Designing a minibinder against Nocardiopsis NirD

The binder covers a surface of NirD, the small subunit of nitrite reductase from Nocardiopsis, made of several loops and the strands beside them. Everything said here about structures and binding comes from computational prediction, and nothing has been measured.

Target sequence: MTTTAPATTTHTWITACPTHHLHPEDPLAVLMPDHTQLVLVRTHTGHLHALDNIDPYTGAAVLARGIIGDHHGRPTLTSPLLKHTFDLNTGHSLTDPHTRLNTHPVRTRNHHIQIHTRPEQDTHTP

Starting binder sequence: MKIILPDVKVKKSKSGYDVLEGIYNSPDYKEYSTNPKDGEVNLPDKKIKVLVALIPPIEEGKVKIQVVPQDIEDIEILKKYKTLEVSFKLVKID

Predicted structure:
Amino acid sequence: MTTTAPATTTHTWITACPTHHLHPEDPLAVLMPDHTQLVLVRTHTGHLHALDNIDPYTGAAVLARGIIGDHHGRPTLTSPLLKHTFDLNTGHSLTDPHTRLNTHPVRTRNHHIQIHTRPEQDTHTP
Amino acid sequence: MKIILPDVKVKKSKSGYDVLEGIYNSPDYKEYSTNPKDGEVNLPDKKIKVLVALIPPIEEGKVKIQVVPQDIEDIEILKKYKTLEVSFKLVKID
Repeated sequence: MTTTAPATTTHTWITACPTHHLHPEDPLAVLMPDHTQLVLVRTHTGHLHALDNIDPYTGAAVLARGIIGDHHGRPTLTSPLLKHTFDLNTGHSLTDPHTRLNTHPVRTRNHHIQIHTRPEQDTHTP
Repeated sequence: MKIILPDVKVKKSKSGYDVLEGIYNSPDYKEYSTNPKDGEVNLPDKKIKVLVALIPPIEEGKVKIQVVPQDIEDIEILKKYKTLEVSFKLVKID
């Protein structure tokens, strides 16, 4: 009997939650099919963001307990533990630009929020 | 709810905010919200406030549970124990 290996690469949209489950300024943790844990954010302007949920400074999966803010016009997420702050558009830490959360494309379809399984490439400089 | 985390390990971080981790058998973990939860570690003489985070899975039916003291000073107290009793609320995904 031969064992079929699972697909090792997936480039698809997954359904994360109904749109009404994601309240502005109230981040929500989402588990991706590859077991990556992301935080899903809706800002007060209505924009959607999906980023890694693990705080890279602690290794704790706590960014969904973070606070959404604004730093000189840039929307941010601040970790609950040591107050490290990340740019929601790029994932870069404001205190150490070489530290970055992965970001994922996000969209609304059929009253649900969808997240793409492939992280965005870092095309921005701090 | 209340769970027992055996064989708790310390996950060191370069920031000094270490995290306690244990494996919990949860056959239906996919049905529960992974949002970090408010919780308490129950010690013989006090309760310590923590965040409880779920990191699925090493194996099907198991979940890694991170226990993160809300006060960094409490990590030194919690590190003394190999087994932790943790109270928190599991929330099913509707």

In the starting model, binder residues 11 to 17 and Q66 meet the target loop from Y57 to A61, while binder residues 35 to 38 lie against target L28, A29, V62, A64 and R65. Every substitution is in the binder, and each variant is built on the current lead, initially the starting design.

1. Is the P36Q variant, written P36->Q + I55->V, a better binder than the current lead? Result: No, it is predicted to be far poorer. In the lead, loop residue P36 rests on target V62, A64 and R65, and strand residue I55 on target A61. The variant has no reliable placement, so the cost of losing proline's rigidity cannot be separated from that of shortening isoleucine.

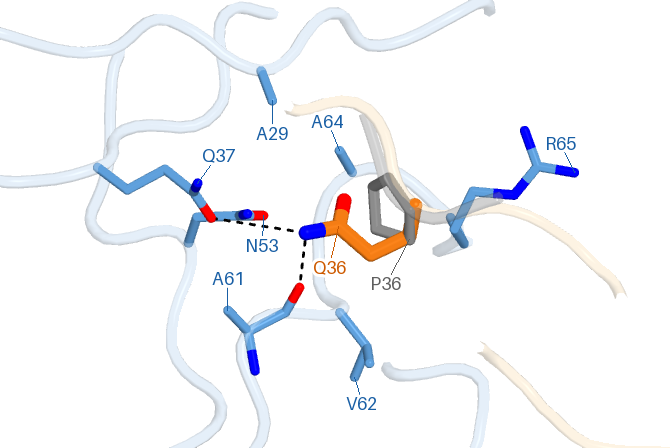
P36->Q near target V62, A64 and R65, with the old side chain gray, the new one orange and target residues blue. Dashes in these pictures mark polar contacts in a single prediction; the text counts only contacts that most of the models share.

2. Does S15->T + V68->A sacrifice binding strength? Result: No, predicted strength improves. In its loop, T15 keeps serine's hydrogen bond to the target Y57 backbone and also reaches target L82, plausibly through its added methyl. The smaller strand residue A68 still touches target L81, and binder L51 gains target P80. Either substitution could be responsible, and both are carried forward.

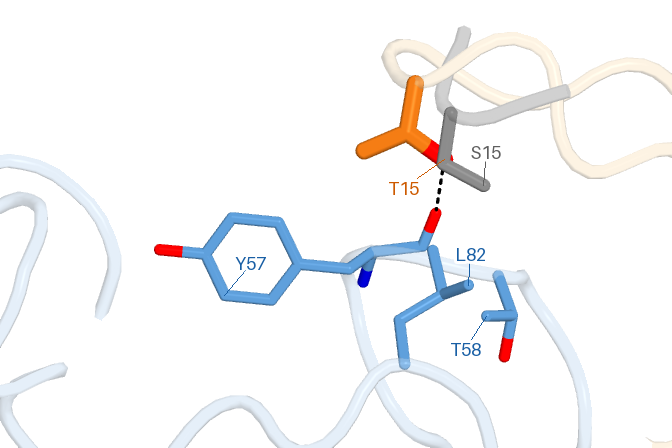
S15->T with target Y57, T58 and L82.

3. Would T34->I + I58->K strengthen the binder's grip? Result: Yes, the computed gain is large. Loop residue T34 only grazes the target, whereas I34 nestles against target A29, V30, L31 and Q37, a mostly nonpolar patch suited to isoleucine. I58 has no lasting contact, but K58 lies along target D34 and H35, where the aspartate may favor a positive charge. Both enter the lead.

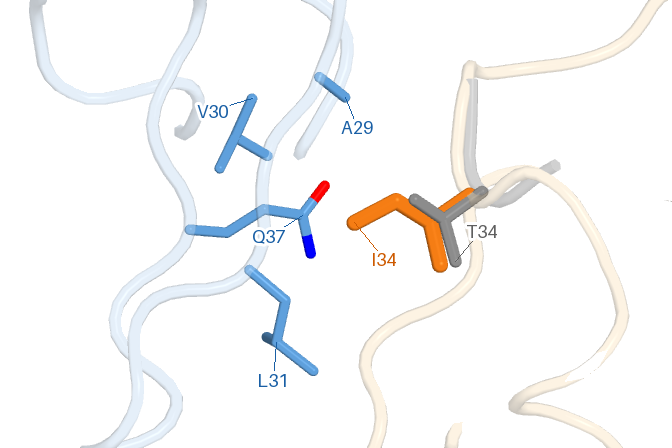
T34->I with target A29, V30, L31 and Q37.

4. Does N35->K + L54->T compromise binding relative to the current lead? Result: Yes, severely, according to the prediction. Loop residue N35 touches target L28 and hydrogen-bonds to the target A29 backbone. K35 trades these for other contacts, including a salt bridge with target D26. T54 keeps its backbone bond to target Q37, but binder P56 and P57 lose theirs to target H35. The new salt bridge apparently cannot compensate.

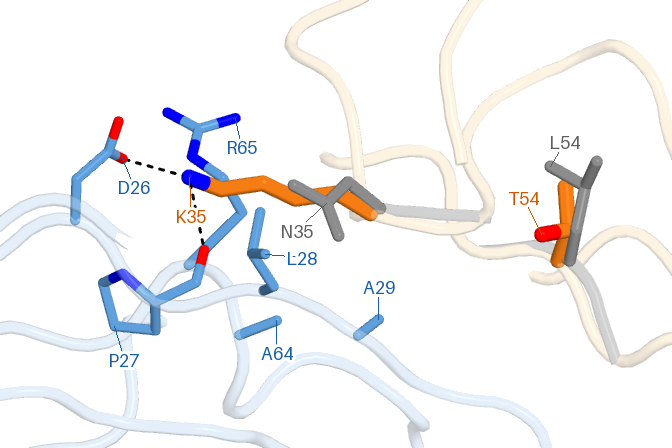
N35->K + L54->T, showing target D26, P27, L28, A29, A64 and R65.

5. Does T15->W + K37->W make a better binder? Result: No, the prediction is much poorer, with no dependable binding position. Tryptophan lacks the hydroxyl that links T15 to the target Y57 backbone and may be too bulky there. Strand residue K37 only brushes target R65 in the lead, but a large ring could be disruptive there too.

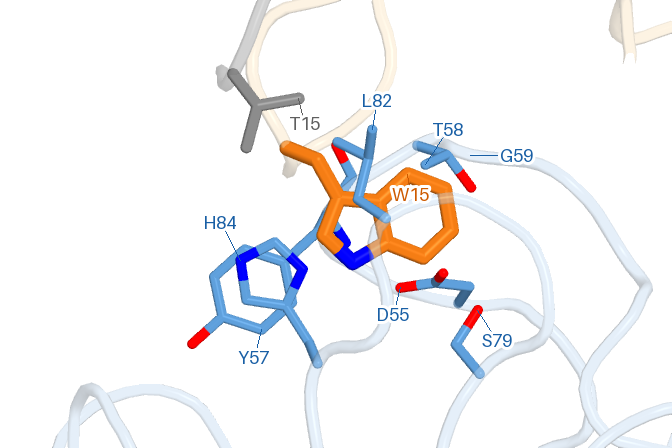
T15->W overlaid on the earlier design's pose, near target Y57, T58 and L82.

6. Is binding strength sacrificed by K11->R + L51->F? Result: Yes, the predicted loss is large. Strand position 11 stays marginal with either side chain. At strand position 51, phenylalanine gives up leucine's contact with target V62 and picks up target L81, while binder S13 loses its hold on target Y57 and T58. The ring may shift how the binder sits.

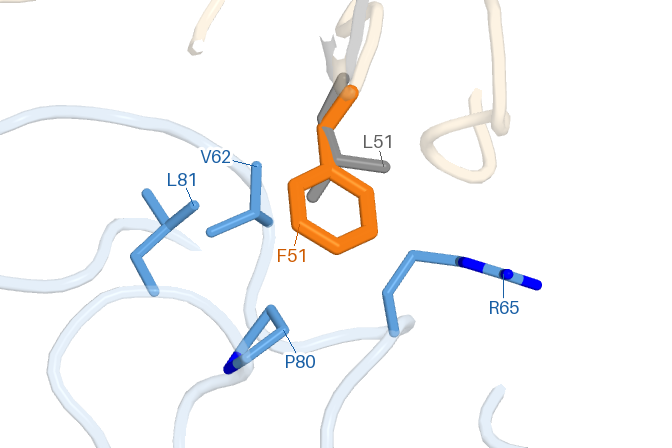
L51->F with target V62, R65, P80 and L81.

7. Would N35->V + Q66->T tighten the grip? Result: No, the modelled grip is far weaker and the binder's position uncertain. Both substitutions remove amides that bond to target backbone: N35 to target A29, and strand residue Q66 to target G59 and A61. Valine's side chain cannot hydrogen-bond, and threonine is probably too short to replace glutamine.

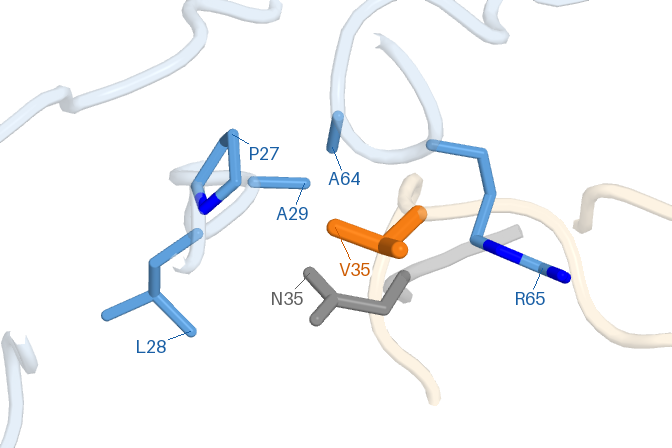
N35->V overlaid on the earlier design's pose, near target L28, A29 and A64.

8. Does I34->H + D38->E compromise binding? Result: Yes, predicted binding falls sharply. The more polar H34 hardly reaches the patch that isoleucine covers, losing target V30 and L31. Strand residue D38 forms a salt bridge with target R65, which E38 fails to keep despite having the same charge. Side-chain length seems to matter for this pairing.

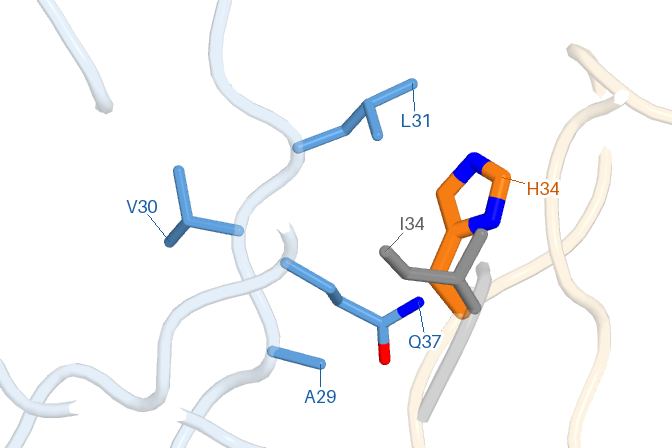
I34->H with target A29, V30, L31 and Q37.

9. Is the variant with Y17->F + K58->F better than the current lead? Result: No, it is predicted to be poorer. Loop residue F17 keeps tyrosine's contacts with target T58, L81 and L82. F58 leaves target D34 and H35 for target L31, and binder S13 and P56 lose hydrogen bonds. Position 58 is the more visible change, though the missing tyrosine hydroxyl may also count.

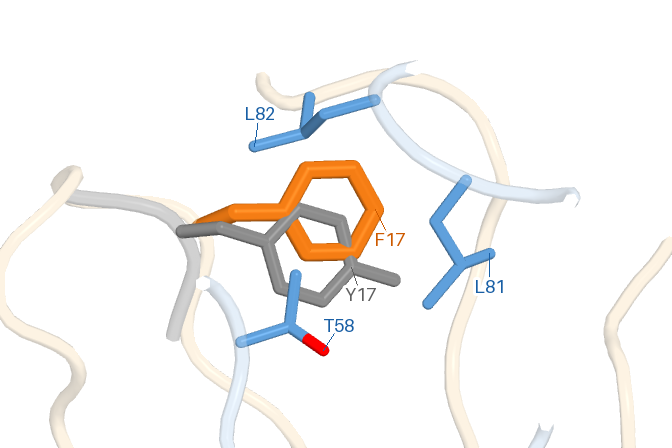
Y17->F with target T58, L81 and L82.

10. Does A53->V + P69->Q cost binding strength? Result: Yes, a great deal in the model. Strand position 53 still meets target A61, and loop position 69 stays at the fringe of target L81. Elsewhere, binder Q66 loses target A60 and binder K58 loses target D34. Valine may hold the surfaces apart, or removing proline may loosen its loop.

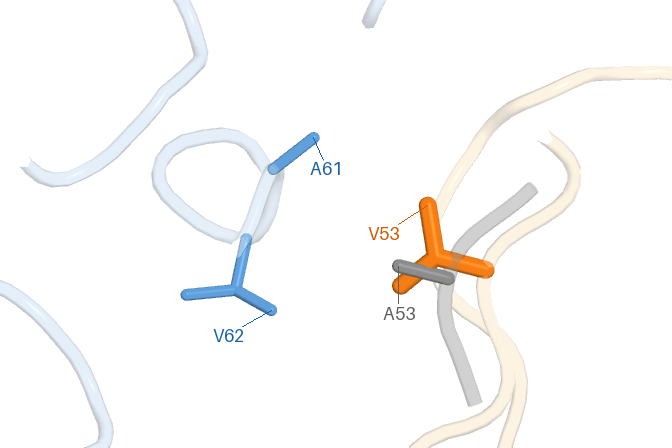
A53->V with target A61 and V62.

11. Would S26->F + N35->Q strengthen the hold on the target? Result: Yes, binding is predicted to strengthen. The longer Q35 preserves the amide's bond to the target A29 backbone and now packs against that residue as well as target L28, although binder I34 loses target A29 and V30. Loop position 26 has no stable target contact before or after, so the contacts reveal no role for it. Both substitutions join the lead.

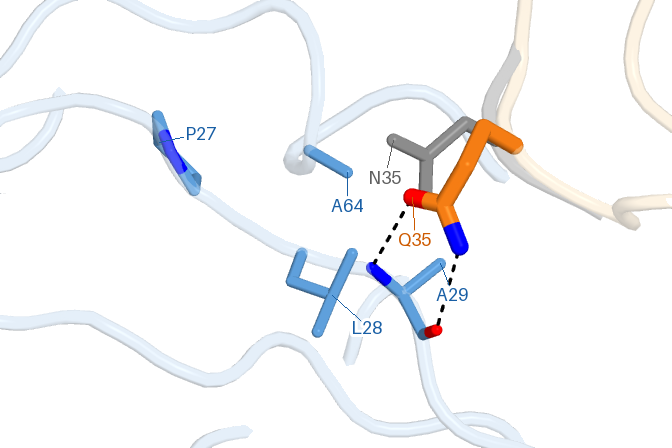
N35->Q with target P27, L28, A29 and A64.

12. Does S13->V + L51->M compromise binding relative to the current lead? Result: Yes, the computed binding is weaker. Valine at loop position 13 touches target Y57 and T58 but cannot make serine's hydrogen bond to the target Y57 backbone. Binder K11 also loses its bond to target G59. M51 stays on target V62 and P80, exchanging target L81 for R65.

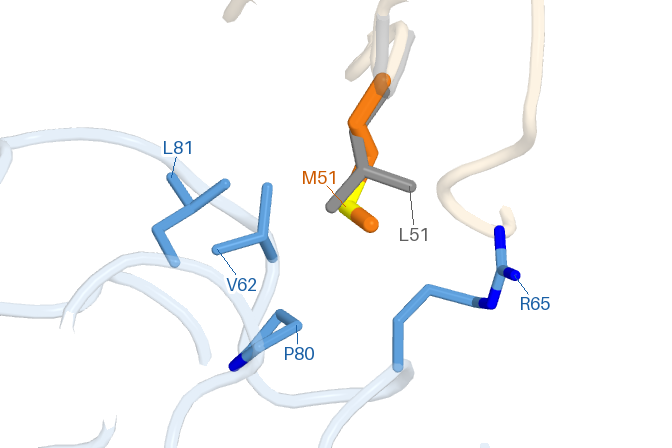
L51->M with target V62, R65, P80 and L81.

13. Does S13->V + Q35->M give a better binder? Result: No, a poorer one is predicted. V13 again lacks the bond to target Y57, and binder K11 again lets go of target G59, suggesting that serine supports its neighbor. M35 rests on target L28, A29 and A64 without glutamine's hydrogen bond, and binder K58 loses its contacts. Nonpolar packing appears not to replace these polar links.

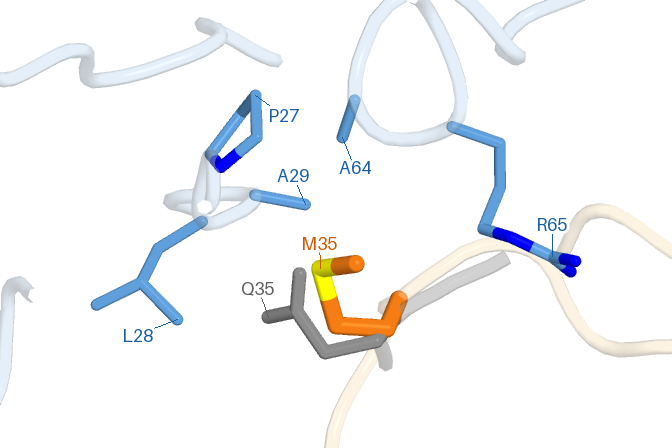
Q35->M with target L28, A29 and A64.

14. Does K12->E + Q35->P sacrifice strength? Result: Yes, predicted strength drops steeply. P35 still touches target A29, but it cannot donate a hydrogen bond and no longer reaches target L28. Loop position 12 stays clear of the target with either charge. That makes proline the likelier cause, although the charge reversal is not tested alone.

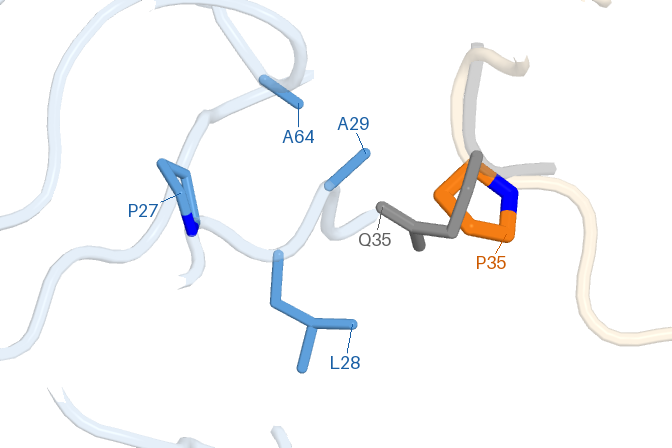
Q35->P with target P27, L28, A29 and A64.

15. Would K37->F + L54->K improve the grip? Result: No, it is expected to weaken greatly, and no trustworthy bound arrangement emerges. In the lead, K37 is peripheral and strand residue L54 bonds to target Q37 through its backbone, which lysine could also do. Those contacts do not explain the result, though either substitution might disturb the binder's fold.

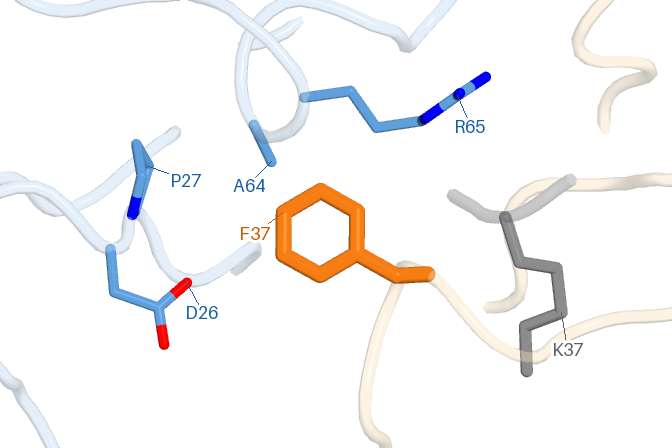
K37->F with target D26, P27, A64 and R65.

16. Is binding compromised by S13->L + Q35->W? Result: Yes, heavily in the prediction, which cannot place the binder with confidence. The hydroxyl and amide that bond to target Y57 and A29 both give way to larger hydrophobic groups. Lost hydrogen bonds and crowding are both plausible causes.

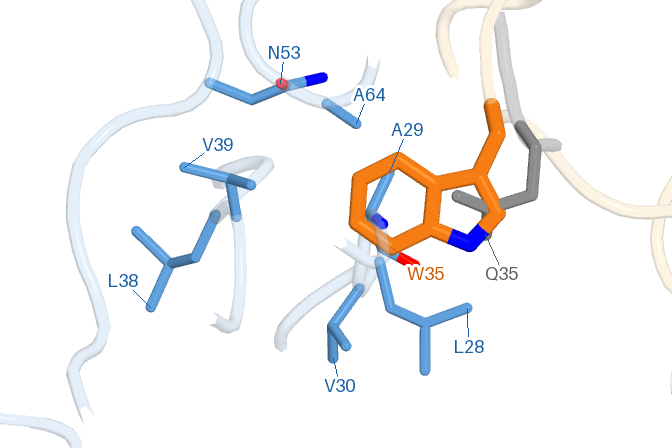
Q35->W overlaid on the earlier design's pose, near target L28, A29 and V30.

17. Is the D38->S + A68->L version a better binder? Result: No, it is modelled as far poorer. Uncharged S38 loses the salt bridge to target R65. L68 extends beyond target L81 to A60 and V62, yet binder K11 loses its bond to target G59. The missing charge may outweigh the added packing, or leucine may crowd the interface.

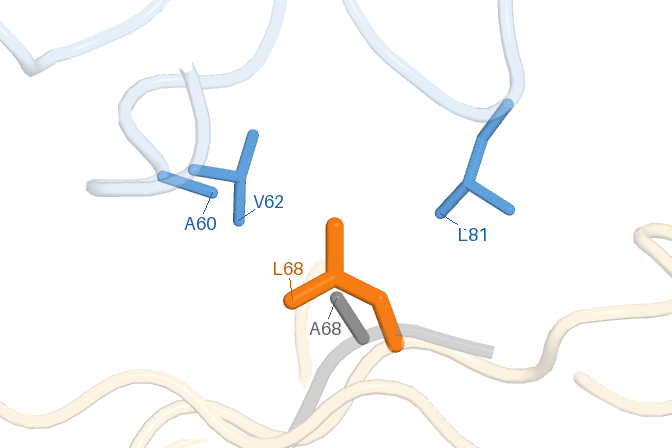
A68->L with target A60, V62 and L81.

18. Does K37->A + D94->N sacrifice binding strength? Result: No, predicted strength is about the same, and the current lead stays. Position 37 only skims target R65 as lysine or alanine, and the binder's terminal residue 94 makes no lasting contact in either form. The lysine side chain thus seems dispensable.

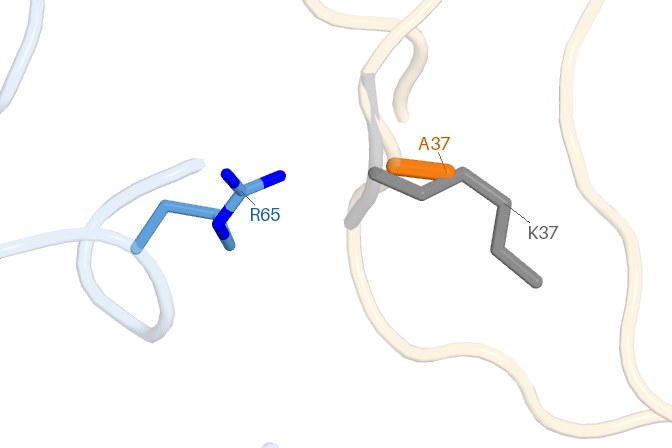
K37->A with target R65.

The best design overall is variant 11, predicted to bind far better than the start, with a confidently modelled interface. It carries S15->T + S26->F + T34->I + N35->Q + I58->K + V68->A.

Final binder sequence: MKIILPDVKVKKSKTGYDVLEGIYNFPDYKEYSIQPKDGEVNLPDKKIKVLVALIPPKEEGKVKIQVAPQDIEDIEILKKYKTLEVSFKLVKID

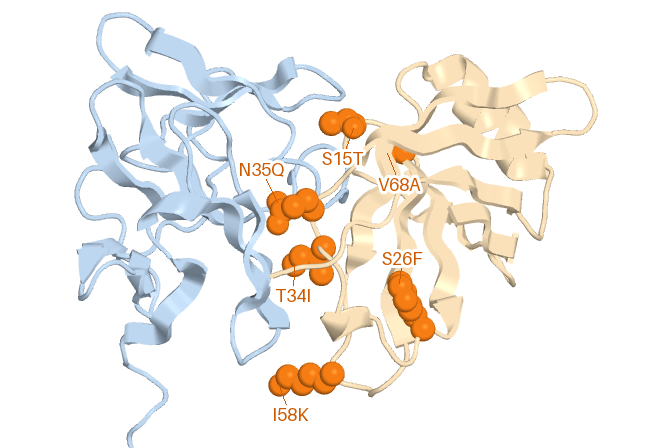
The whole final complex, with the target pale blue, the binder pale orange and side chains that differ from the start as orange spheres.

What does this target want from a binder? Since substitutions come in pairs, preferences at single positions are inferences. The predictions favor polar side chains that bond to target backbone: binder S13 and T15 to target Y57, Q35 to target A29, and Q66 to target G59 and A61. They favor aspartate at binder 38 opposite target R65, and lysine at 58 beside target D34 and H35.

Around these, they favor closely fitted nonpolar groups: binder I34 on target L31, P36 and L51 on target V62, and an aromatic ring at 17 on target L81 and L82, with small residues at 53 and 68. The predictions argue against replacing the polar groups at binder 13 and 35 with hydrophobic ones, altering D38, or adding large rings at 15, 37 and 51.